User: The target is a lipocalin/cytosolic fatty-acid binding domain-containing protein from Pleurodelinae, and the binder is a nanobody, numbered sequentially along the chain.
Target sequence: MFLGNWYTVVVASNCSQFMKMKSMMKMPVNLITAHENGDLDVLMGFPGKDGCMKKDMYYRMISPGHYTLSTVAQSEVRIAETDYIHNAIEYSRKVSELEVVSAMVKLYAREADVHPGALAHFKMLMTAIGLTEENMVVLPHDVECVPGTF
Starting nanobody, the first reference: QVQLVESGGGLVQAGGSLRLSCAASERISSFDAFGWFRQAPGKEREFVAAINLIYGFTDYADSVKGRFTISRDNNKNTISLQMNSLKPEDTAVYYCAASNDLFPTDGPSDFAHWGQGTQVTVSS

Predicted structure:
Amino acid sequence: MFLGNWYTVVVASNCSQFMKMKSMMKMPVNLITAHENGDLDVLMGFPGKDGCMKKDMYYRMISPGHYTLSTVAQSEVRIAETDYIHNAIEYSRKVSELEVVSAMVKLYAREADVHPGALAHFKMLMTAIGLTEENMVVLPHDVECVPGTF
Amino acid sequence: QVQLVESGGGLVQAGGSLRLSCAASERISSFDAFGWFRQAPGKEREFVAAINLIYGFTDYADSVKGRFTISRDNNKNTISLQMNSLKPEDTAVYYCAASNDLFPTDGPSDFAHWGQGTQVTVSS
């Protein structure tokens, strides 16, 4: 189950805003809970400019491991790979005006440490969708913002 | 319902300054980003400036860089646009917009909430 607490340890994207901001980002902690219908509540705790912040997201299930997020720009999310115990990889696309405008890949881990094998798999998937290491950031773990503790 | 209200528009001579303010009906910290857009008569609405409230990152259209500054005031619950060295081509209706997208584009489609606009007129 892709449930419970997960660190976001690596992110890669071609989104222009991500590329401009990636050097400022710190490692968030995500609390993921499921509804009976398979939808997910994702509560992200992250270190922002002014301390720990939280963001609540709702993943509407299309099928197991395949979700949408309702925004002004439609986002499609897939849990591309997971062992449910140590790591998960999320792939997402943002569509605006019927065109794909950006893609993002996230490596989740149960621990704040980045496992070399998991990173290697992440880089393979990242490359397969046309991203390079310039699009990637390994997120520093300076301040831990666990949802529910702040 | 989220409501955004712009203020501070008016008539100003070229080279002058104005400070626009955007008041929100909810705490601005509940949004990921704010933007200012503008629309001149007969033109498309265009991006002016944005601020990411999560990381504090700011971005500007090339035409306003160095002249305009977007900022936030958490105590007043407002987003401001300081506009210096104004030119006649800055004449437009200016709109405040808010987004719950962590990485919004500079296009209006990523902003879900909009104000009614405030007129800025720069005379030569």
Structures and outcomes alike are computed by a prediction model, not measured, and may not reflect real binding. The first candidate makes two CDR3 swaps together: isoleucine in place of Phe103 and isoleucine in place of Asp110. How does it fare?

Model: The modelled interface deteriorates, so the starting design remains the reference. Phe103 packs against the target's Cys15, Gln17, Phe18, Met21, Met25 and Met104; Ile103 keeps only Phe18, Met21 and Met25. Asp110 forms a salt bridge with the target's Lys94, while Ile110 merely grazes that area. The likely costs are lost aromatic surface and lost charge pairing, but this candidate can't separate them.

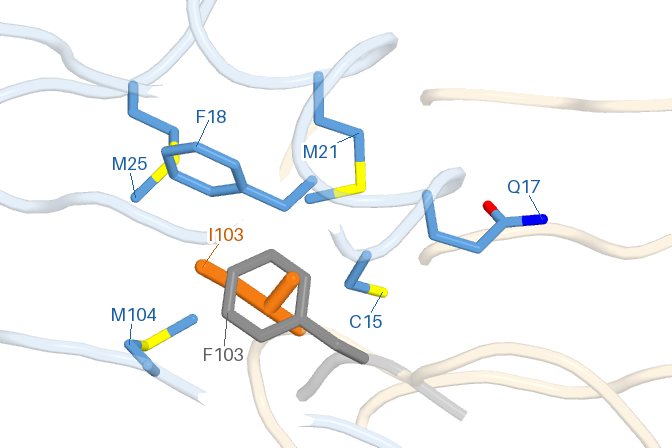
Isoleucine in place of Phe103 (new side chain orange, old one gray), with target residues including Phe18, Met21 and Met104 in blue. Only one of the repeated predictions is pictured each time, with dashes for its possible hydrogen bonds; only those that persist from model to model count as bonds in the text.

User: What about glutamate in place of Ser109, also in CDR3?

Model: Computed binding stays about level, and the reference is unchanged. Ser109 hydrogen-bonds to the target's Ser96, and Glu109 does too, adding a backbone-to-backbone hydrogen bond with Ala73. Meanwhile the binder's Phe103 loses its packing on Cys15. Perhaps the small gain and small loss offset each other.

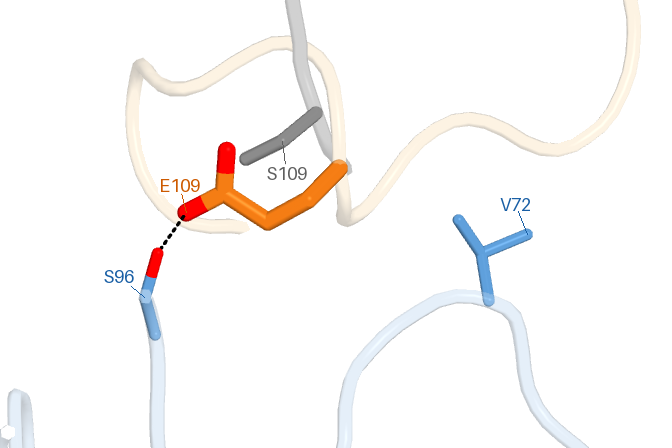
Glutamate in place of Ser109, near the target's Val72 and Ser96.

User: In CDR2, does tyrosine in place of Phe57 change anything?

Model: Hardly, by the model: the candidate ranks about even with the reference, which stays. Phe57 packs on the target's Lys20, Met21 and Met24, and Tyr57 packs on the same three. Both side chains are aromatic and similar in size, which probably explains the tie.

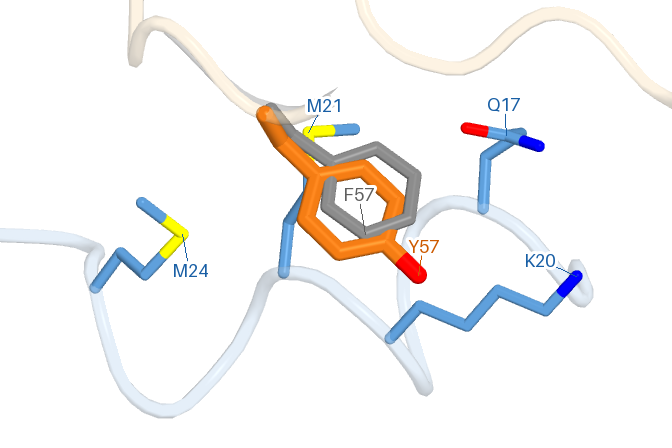
Tyrosine in place of Phe57, beside the target's Gln17, Lys20, Met21 and Met24.

User: And tyrosine in place of Phe111, near the end of CDR3?

Model: In silico it performs much like the reference, so nothing is carried forward. Phe111 only grazes the target's Val72, and Tyr111 does the same. Nearby, Asp110 gains packing on Lys94 while Phe103 loses Cys15. A side chain with so little contact probably has little to give.

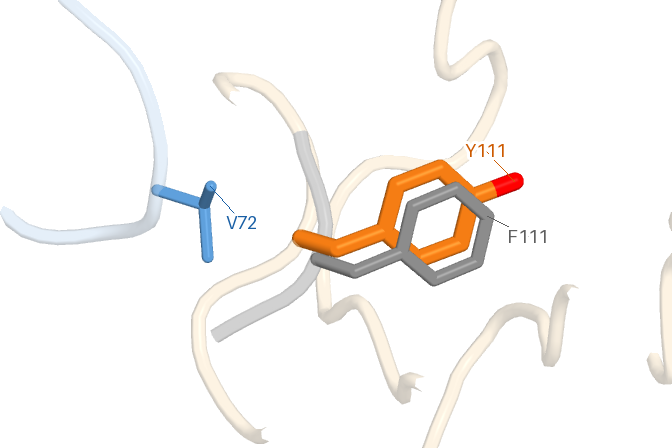
Tyrosine in place of Phe111, with the target's Val72.

User: Suppose that same position takes leucine in place of Phe111 instead?

Model: Predicted binding is again roughly unchanged, and the reference stands. Leu111 has no steady contact with the target. Elsewhere, Asp106 gains a hydrogen bond to Gln17, while Phe103 loses its packing on Cys15 and Gln17. As with tyrosine, the result fits a position at the edge of the interface.

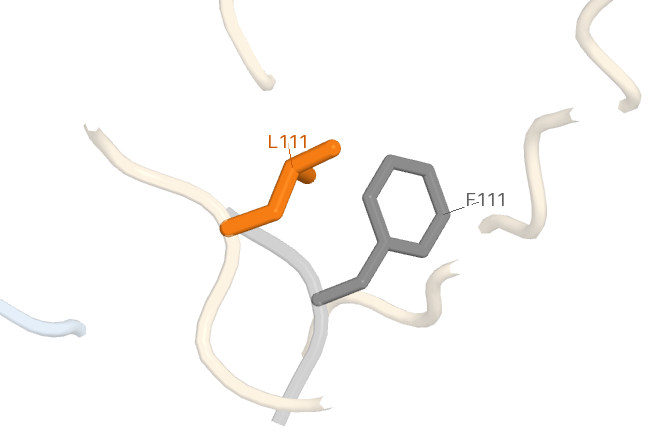
Leucine in place of Phe111, with no target residue close enough to be drawn.

User: Now a single swap at a position seen earlier: serine in place of Asp110. What happens?

Model: The model sees no clear difference, so Asp110 stays in the reference. Ser110 loses the salt bridge with the target's Lys94 and makes no steady contact of its own; Phe103 also loses Cys15. Since Asp101 still forms a salt bridge with Lys94, the second acid may be partly redundant.

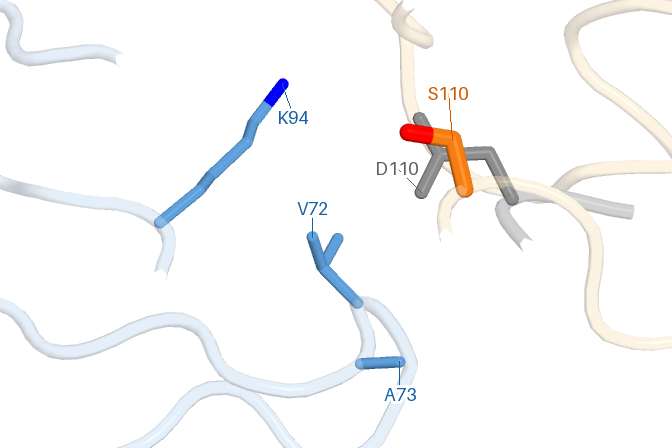
Serine in place of Asp110, near the target's Val72, Ala73 and Lys94.

User: Back in CDR2, how does valine in place of Tyr55 do?

Model: It neither gains nor loses noticeably in the predictions, and the reference keeps Tyr55. The tyrosine packs on the target's Met21, Met24 and Met25; the smaller valine holds only Met24. Val55 is still nonpolar, which may be enough among methionines.

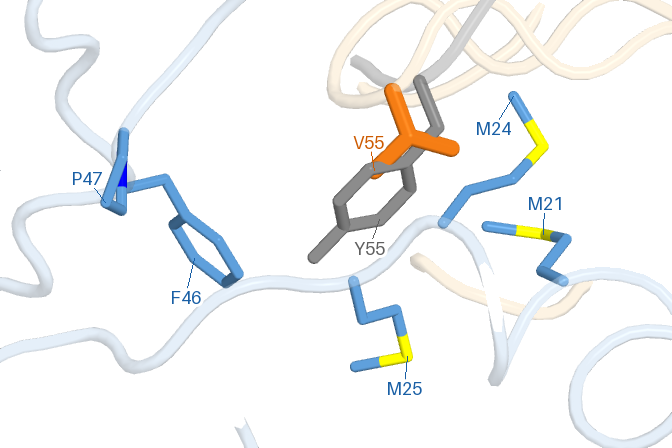
Valine in place of Tyr55, among target residues including Met21, Met24 and Met25.

User: What does alanine in place of Pro104 do in CDR3?

Model: The candidate comes out about equal in silico, leaving the reference as it was. Pro104 lies lightly against the target's Gln17 and Lys94, and Ala104 touches only Gln17, just as lightly. Asp101 picks up packing on Val72. Little contact is at stake, which fits the small effect.

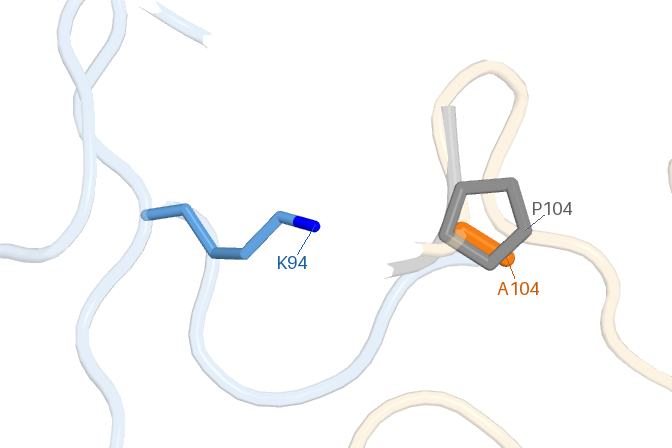
Alanine in place of Pro104, with the target's Lys94.

User: Next, a CDR2 pair: aspartate in place of Asn52 and leucine in place of Tyr55. Does it beat the reference?

Model: No, it is less likely to bind, by the model, and neither swap is kept. Asp52 still packs on the target's Met21, as Asn52 does. Leu55 also keeps Met21 but loses Met24 and Met25. Valine at 55 sheds contacts too without a clear penalty, so the lost packing may not be the whole story; a charge at 52 facing a methionine could contribute, but the two swaps aren't tested apart.

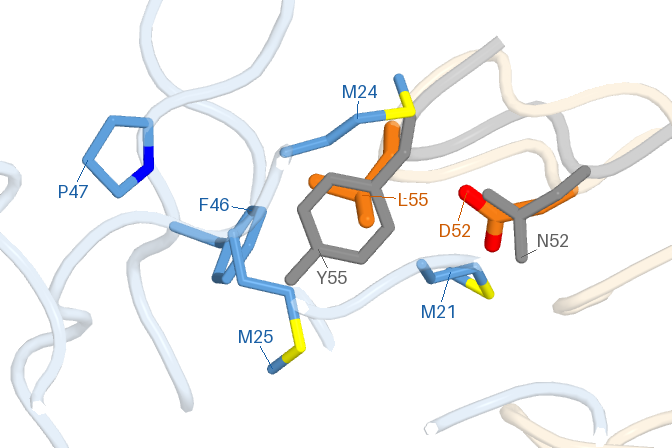
Aspartate in place of Asn52 and leucine in place of Tyr55, near target residues including Met21, Met24 and Met25.

User: How about tyrosine in place of Asp59, at the far end of CDR2?

Model: This swap is predicted to impair binding severely, and the reference keeps Asp59. The aspartate forms a salt bridge with the target's Lys20 and a hydrogen bond to Gln17. Tyr59 has neither, only packing on Gln17. Losing the negative charge that pairs with Lys20 is the likely reason.

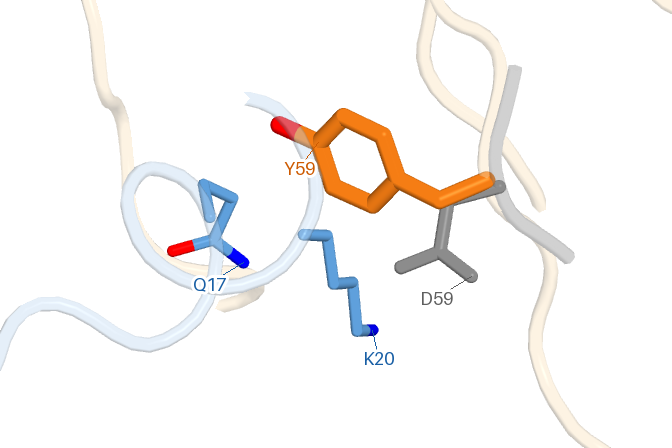
Tyrosine in place of Asp59, with the target's Gln17 and Lys20.

User: In CDR3, what comes of glutamate in place of Thr105?

Model: The modelled interface improves, and Glu105 is carried forward into a new reference. Thr105 has no steady contact with the target, whereas Glu105 hydrogen-bonds to Ser16, including to its backbone. Phe103 loses Cys15 along the way. A longer, polar side chain probably turns an idle position into a useful one.

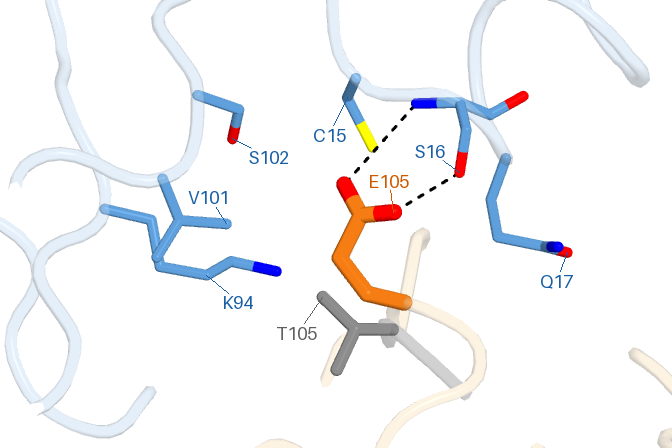
Glutamate in place of Thr105, near target residues including Ser16, Gln17 and Lys94.

User: With Glu105 in place, what about glutamine in place of Asp110?

Model: It makes no real difference to computed binding, and the reference retains Asp110. The aspartate packs on Lys94 and forms a salt bridge with it; Gln110 only skims Lys94 and its neighbours, including Ala73 and Ser96. Glu105 gains packing on Cys15. As with serine, loss of this charge alone seems tolerable, perhaps because Asp101 still pairs with Lys94.

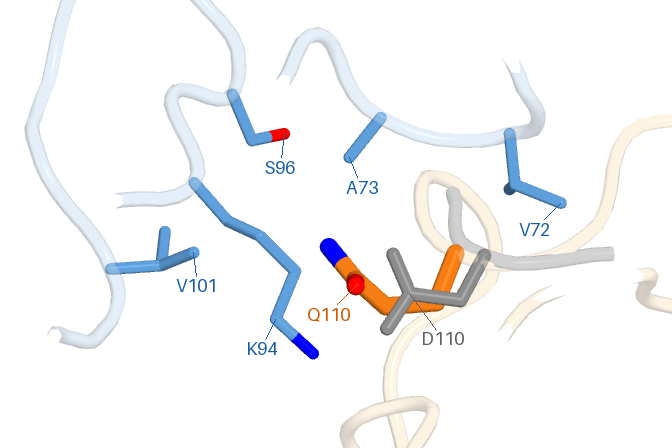
Glutamine in place of Asp110, near target residues including Ala73, Lys94 and Ser96.

User: And aspartate in place of Gly56, in CDR2?

Model: This candidate outperforms the reference in silico, so Asp56 joins Glu105 in the new one. The contacts don't really explain it. Gly56 lightly touches the target's Lys49, and Asp56 shows no steady contact here, though Tyr55 gains packing on Met21. A negative charge near a lysine may help, but that is only an inference.

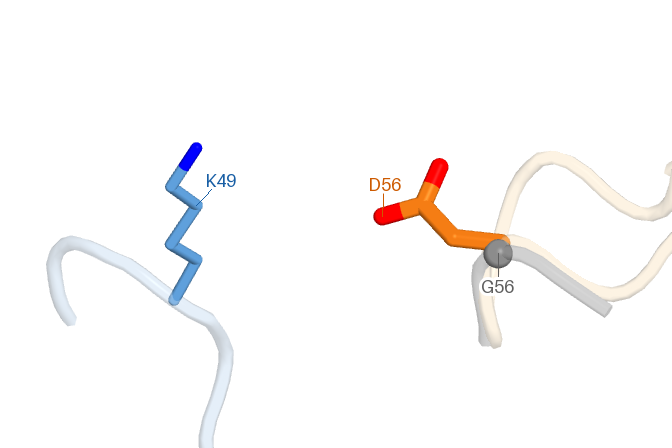
Aspartate in place of Gly56, with the target's Lys49.

User: Two more CDR3 swaps come together: glutamate in place of Asp101 and asparagine in place of Asp106. What is the effect?

Model: Computed binding goes up, and both swaps enter the reference. Glu101 keeps the salt bridge with the target's Lys94 that Asp101 has, and adds packing on Thr71 and a hydrogen bond to the backbone of Ala73. Asn106 keeps the hydrogen bond to Gln17. Glu105 gains packing on Ser16, while Phe103 loses its backbone hydrogen bond to Lys94. The longer acid's extra reach is a plausible cause, but this pair alone can't assign credit.

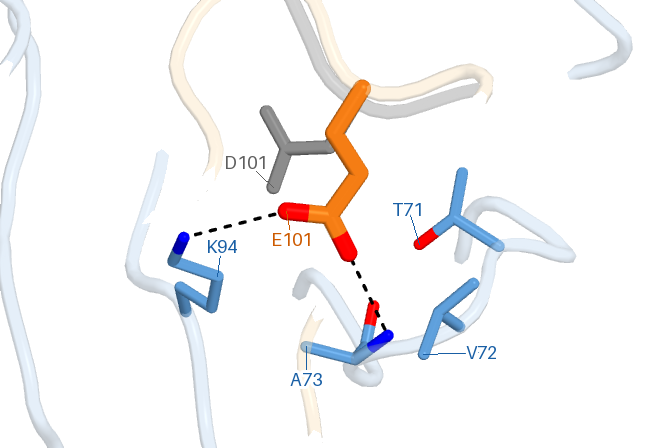
Glutamate in place of Asp101, near the target's Thr71, Val72, Ala73 and Lys94.

User: What if glutamate goes in place of Asn100, also in CDR3?

Model: The prediction barely moves, and Asn100 stays in the reference. Residue 100 hydrogen-bonds to the target's Lys55 through its own backbone, and that bond is there with either side chain. This probably explains why the swap matters so little.

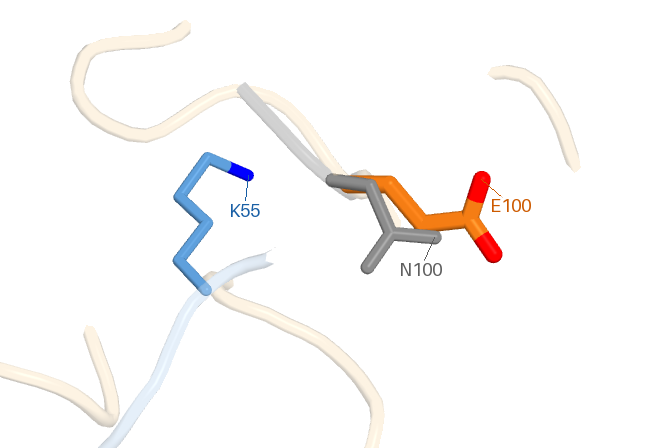
Glutamate in place of Asn100, with the target's Lys55.

User: Does lysine in place of Tyr55 suit the CDR2 site?

Model: It underperforms in silico, so Tyr55 remains. Lys55 keeps packing on the target's Met24 and gains Gly48, but gives up Met21 and Met25. Other contacts appear: Ile54 packs on Met21 and forms a backbone-to-backbone hydrogen bond with Lys49, and Leu102 packs on Lys55 of the target. They don't make up the difference, perhaps because a positive charge sits poorly among methionines.

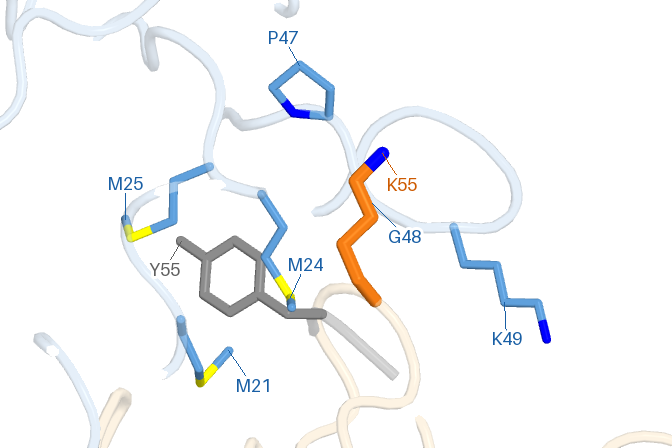
Lysine in place of Tyr55, near target residues including Met21, Met24, Met25 and Lys49.

User: Position 104 again, this time with glutamine in place of Pro104?

Model: The model now rates binding as far less likely, and the reference keeps Pro104. The contacts give no reason. Gln104 lightly touches the target's Cys15, Gln17 and Lys94, slightly more than proline does; Phe103 regains its backbone hydrogen bond to Lys94, and Glu105 packs on Val101. Alanine was tolerated here in an earlier reference, so loss of proline alone is not an obvious explanation.

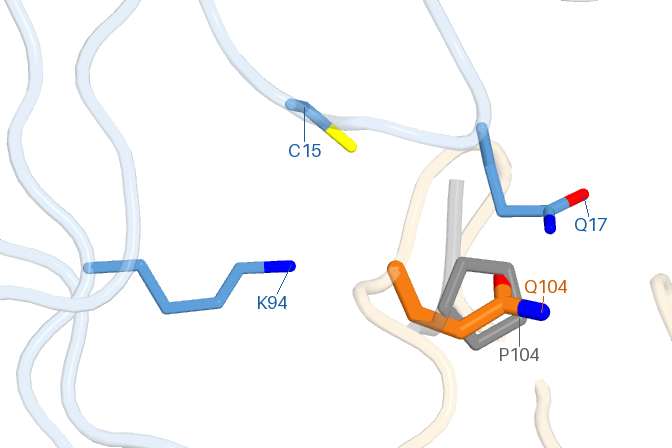
Glutamine in place of Pro104, with the target's Cys15, Gln17 and Lys94.

User: And if aspartate returns in place of Glu101, with Asn106 left alone?

Model: The modelled interface deteriorates, so Glu101 stays. Asp101 retains the salt bridge with the target's Lys94 but loses the packing on Thr71 and the hydrogen bond to Ala73's backbone. Phe103 recovers its backbone hydrogen bond to Lys94, without making up the loss. This isolates position 101: the longer acid is favored, probably for its reach.

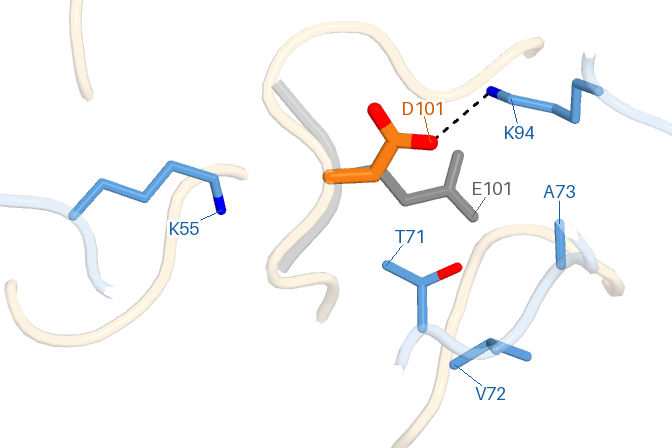
Aspartate in place of Glu101, near target residues including Thr71, Ala73 and Lys94.

User: Which design is the overall best, and what does it carry?

Model: It is the reference with Asp56, Glu101, Glu105 and Asn106.
Best design: QVQLVESGGGLVQAGGSLRLSCAASERISSFDAFGWFRQAPGKEREFVAAINLIYDFTDYADSVKGRFTISRDNNKNTISLQMNSLKPEDTAVYYCAASNELFPENGPSDFAHWGQGTQVTVSS
It is predicted to be far more likely to bind than the starting design, and the model is confident in its interface. There, Asp56 does form a salt bridge with the target's Lys49.

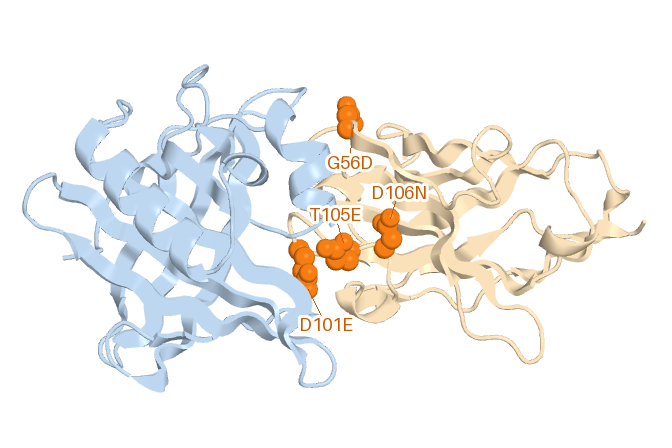
The whole final complex, with the target pale blue, the binder pale orange and the side chains changed from the start as orange spheres.

User: So what does this target want from a binder?

Model: The predictions favor nonpolar surface over its methionines, ringed by acids that meet its lysines.

For the methionine patch, they favor an aromatic at 57, where phenylalanine and tyrosine do equally well, and a nonpolar residue at 55, where tyrosine or valine serves but lysine does not. Leucine at 55 remains unclear, having been tried only with Asp52. Phe103 spans much of the patch and looks worth keeping, though its one replacement came paired with a swap at 110.

Among the acids, Asp59 matters most clearly: it pairs with Lys20, and tyrosine there is heavily penalized. Glutamate suits 101, where it reaches Lys94, Thr71 and Ala73, and also 105, where it meets Ser16. Aspartate is favored at 56, near Lys49. The acid at 110 seems dispensable, since serine and glutamine do about as well. Asparagine at 106 keeps the bond to Gln17, but its own contribution is untested.

Positions 100, 109 and 111 tolerated the swaps tried, so they offer little leverage so far. What the predictions advise against is removing the charge at 59, putting a positive charge at 55, shortening the acid at 101, or placing glutamine at 104, even though the contacts leave that last penalty unexplained.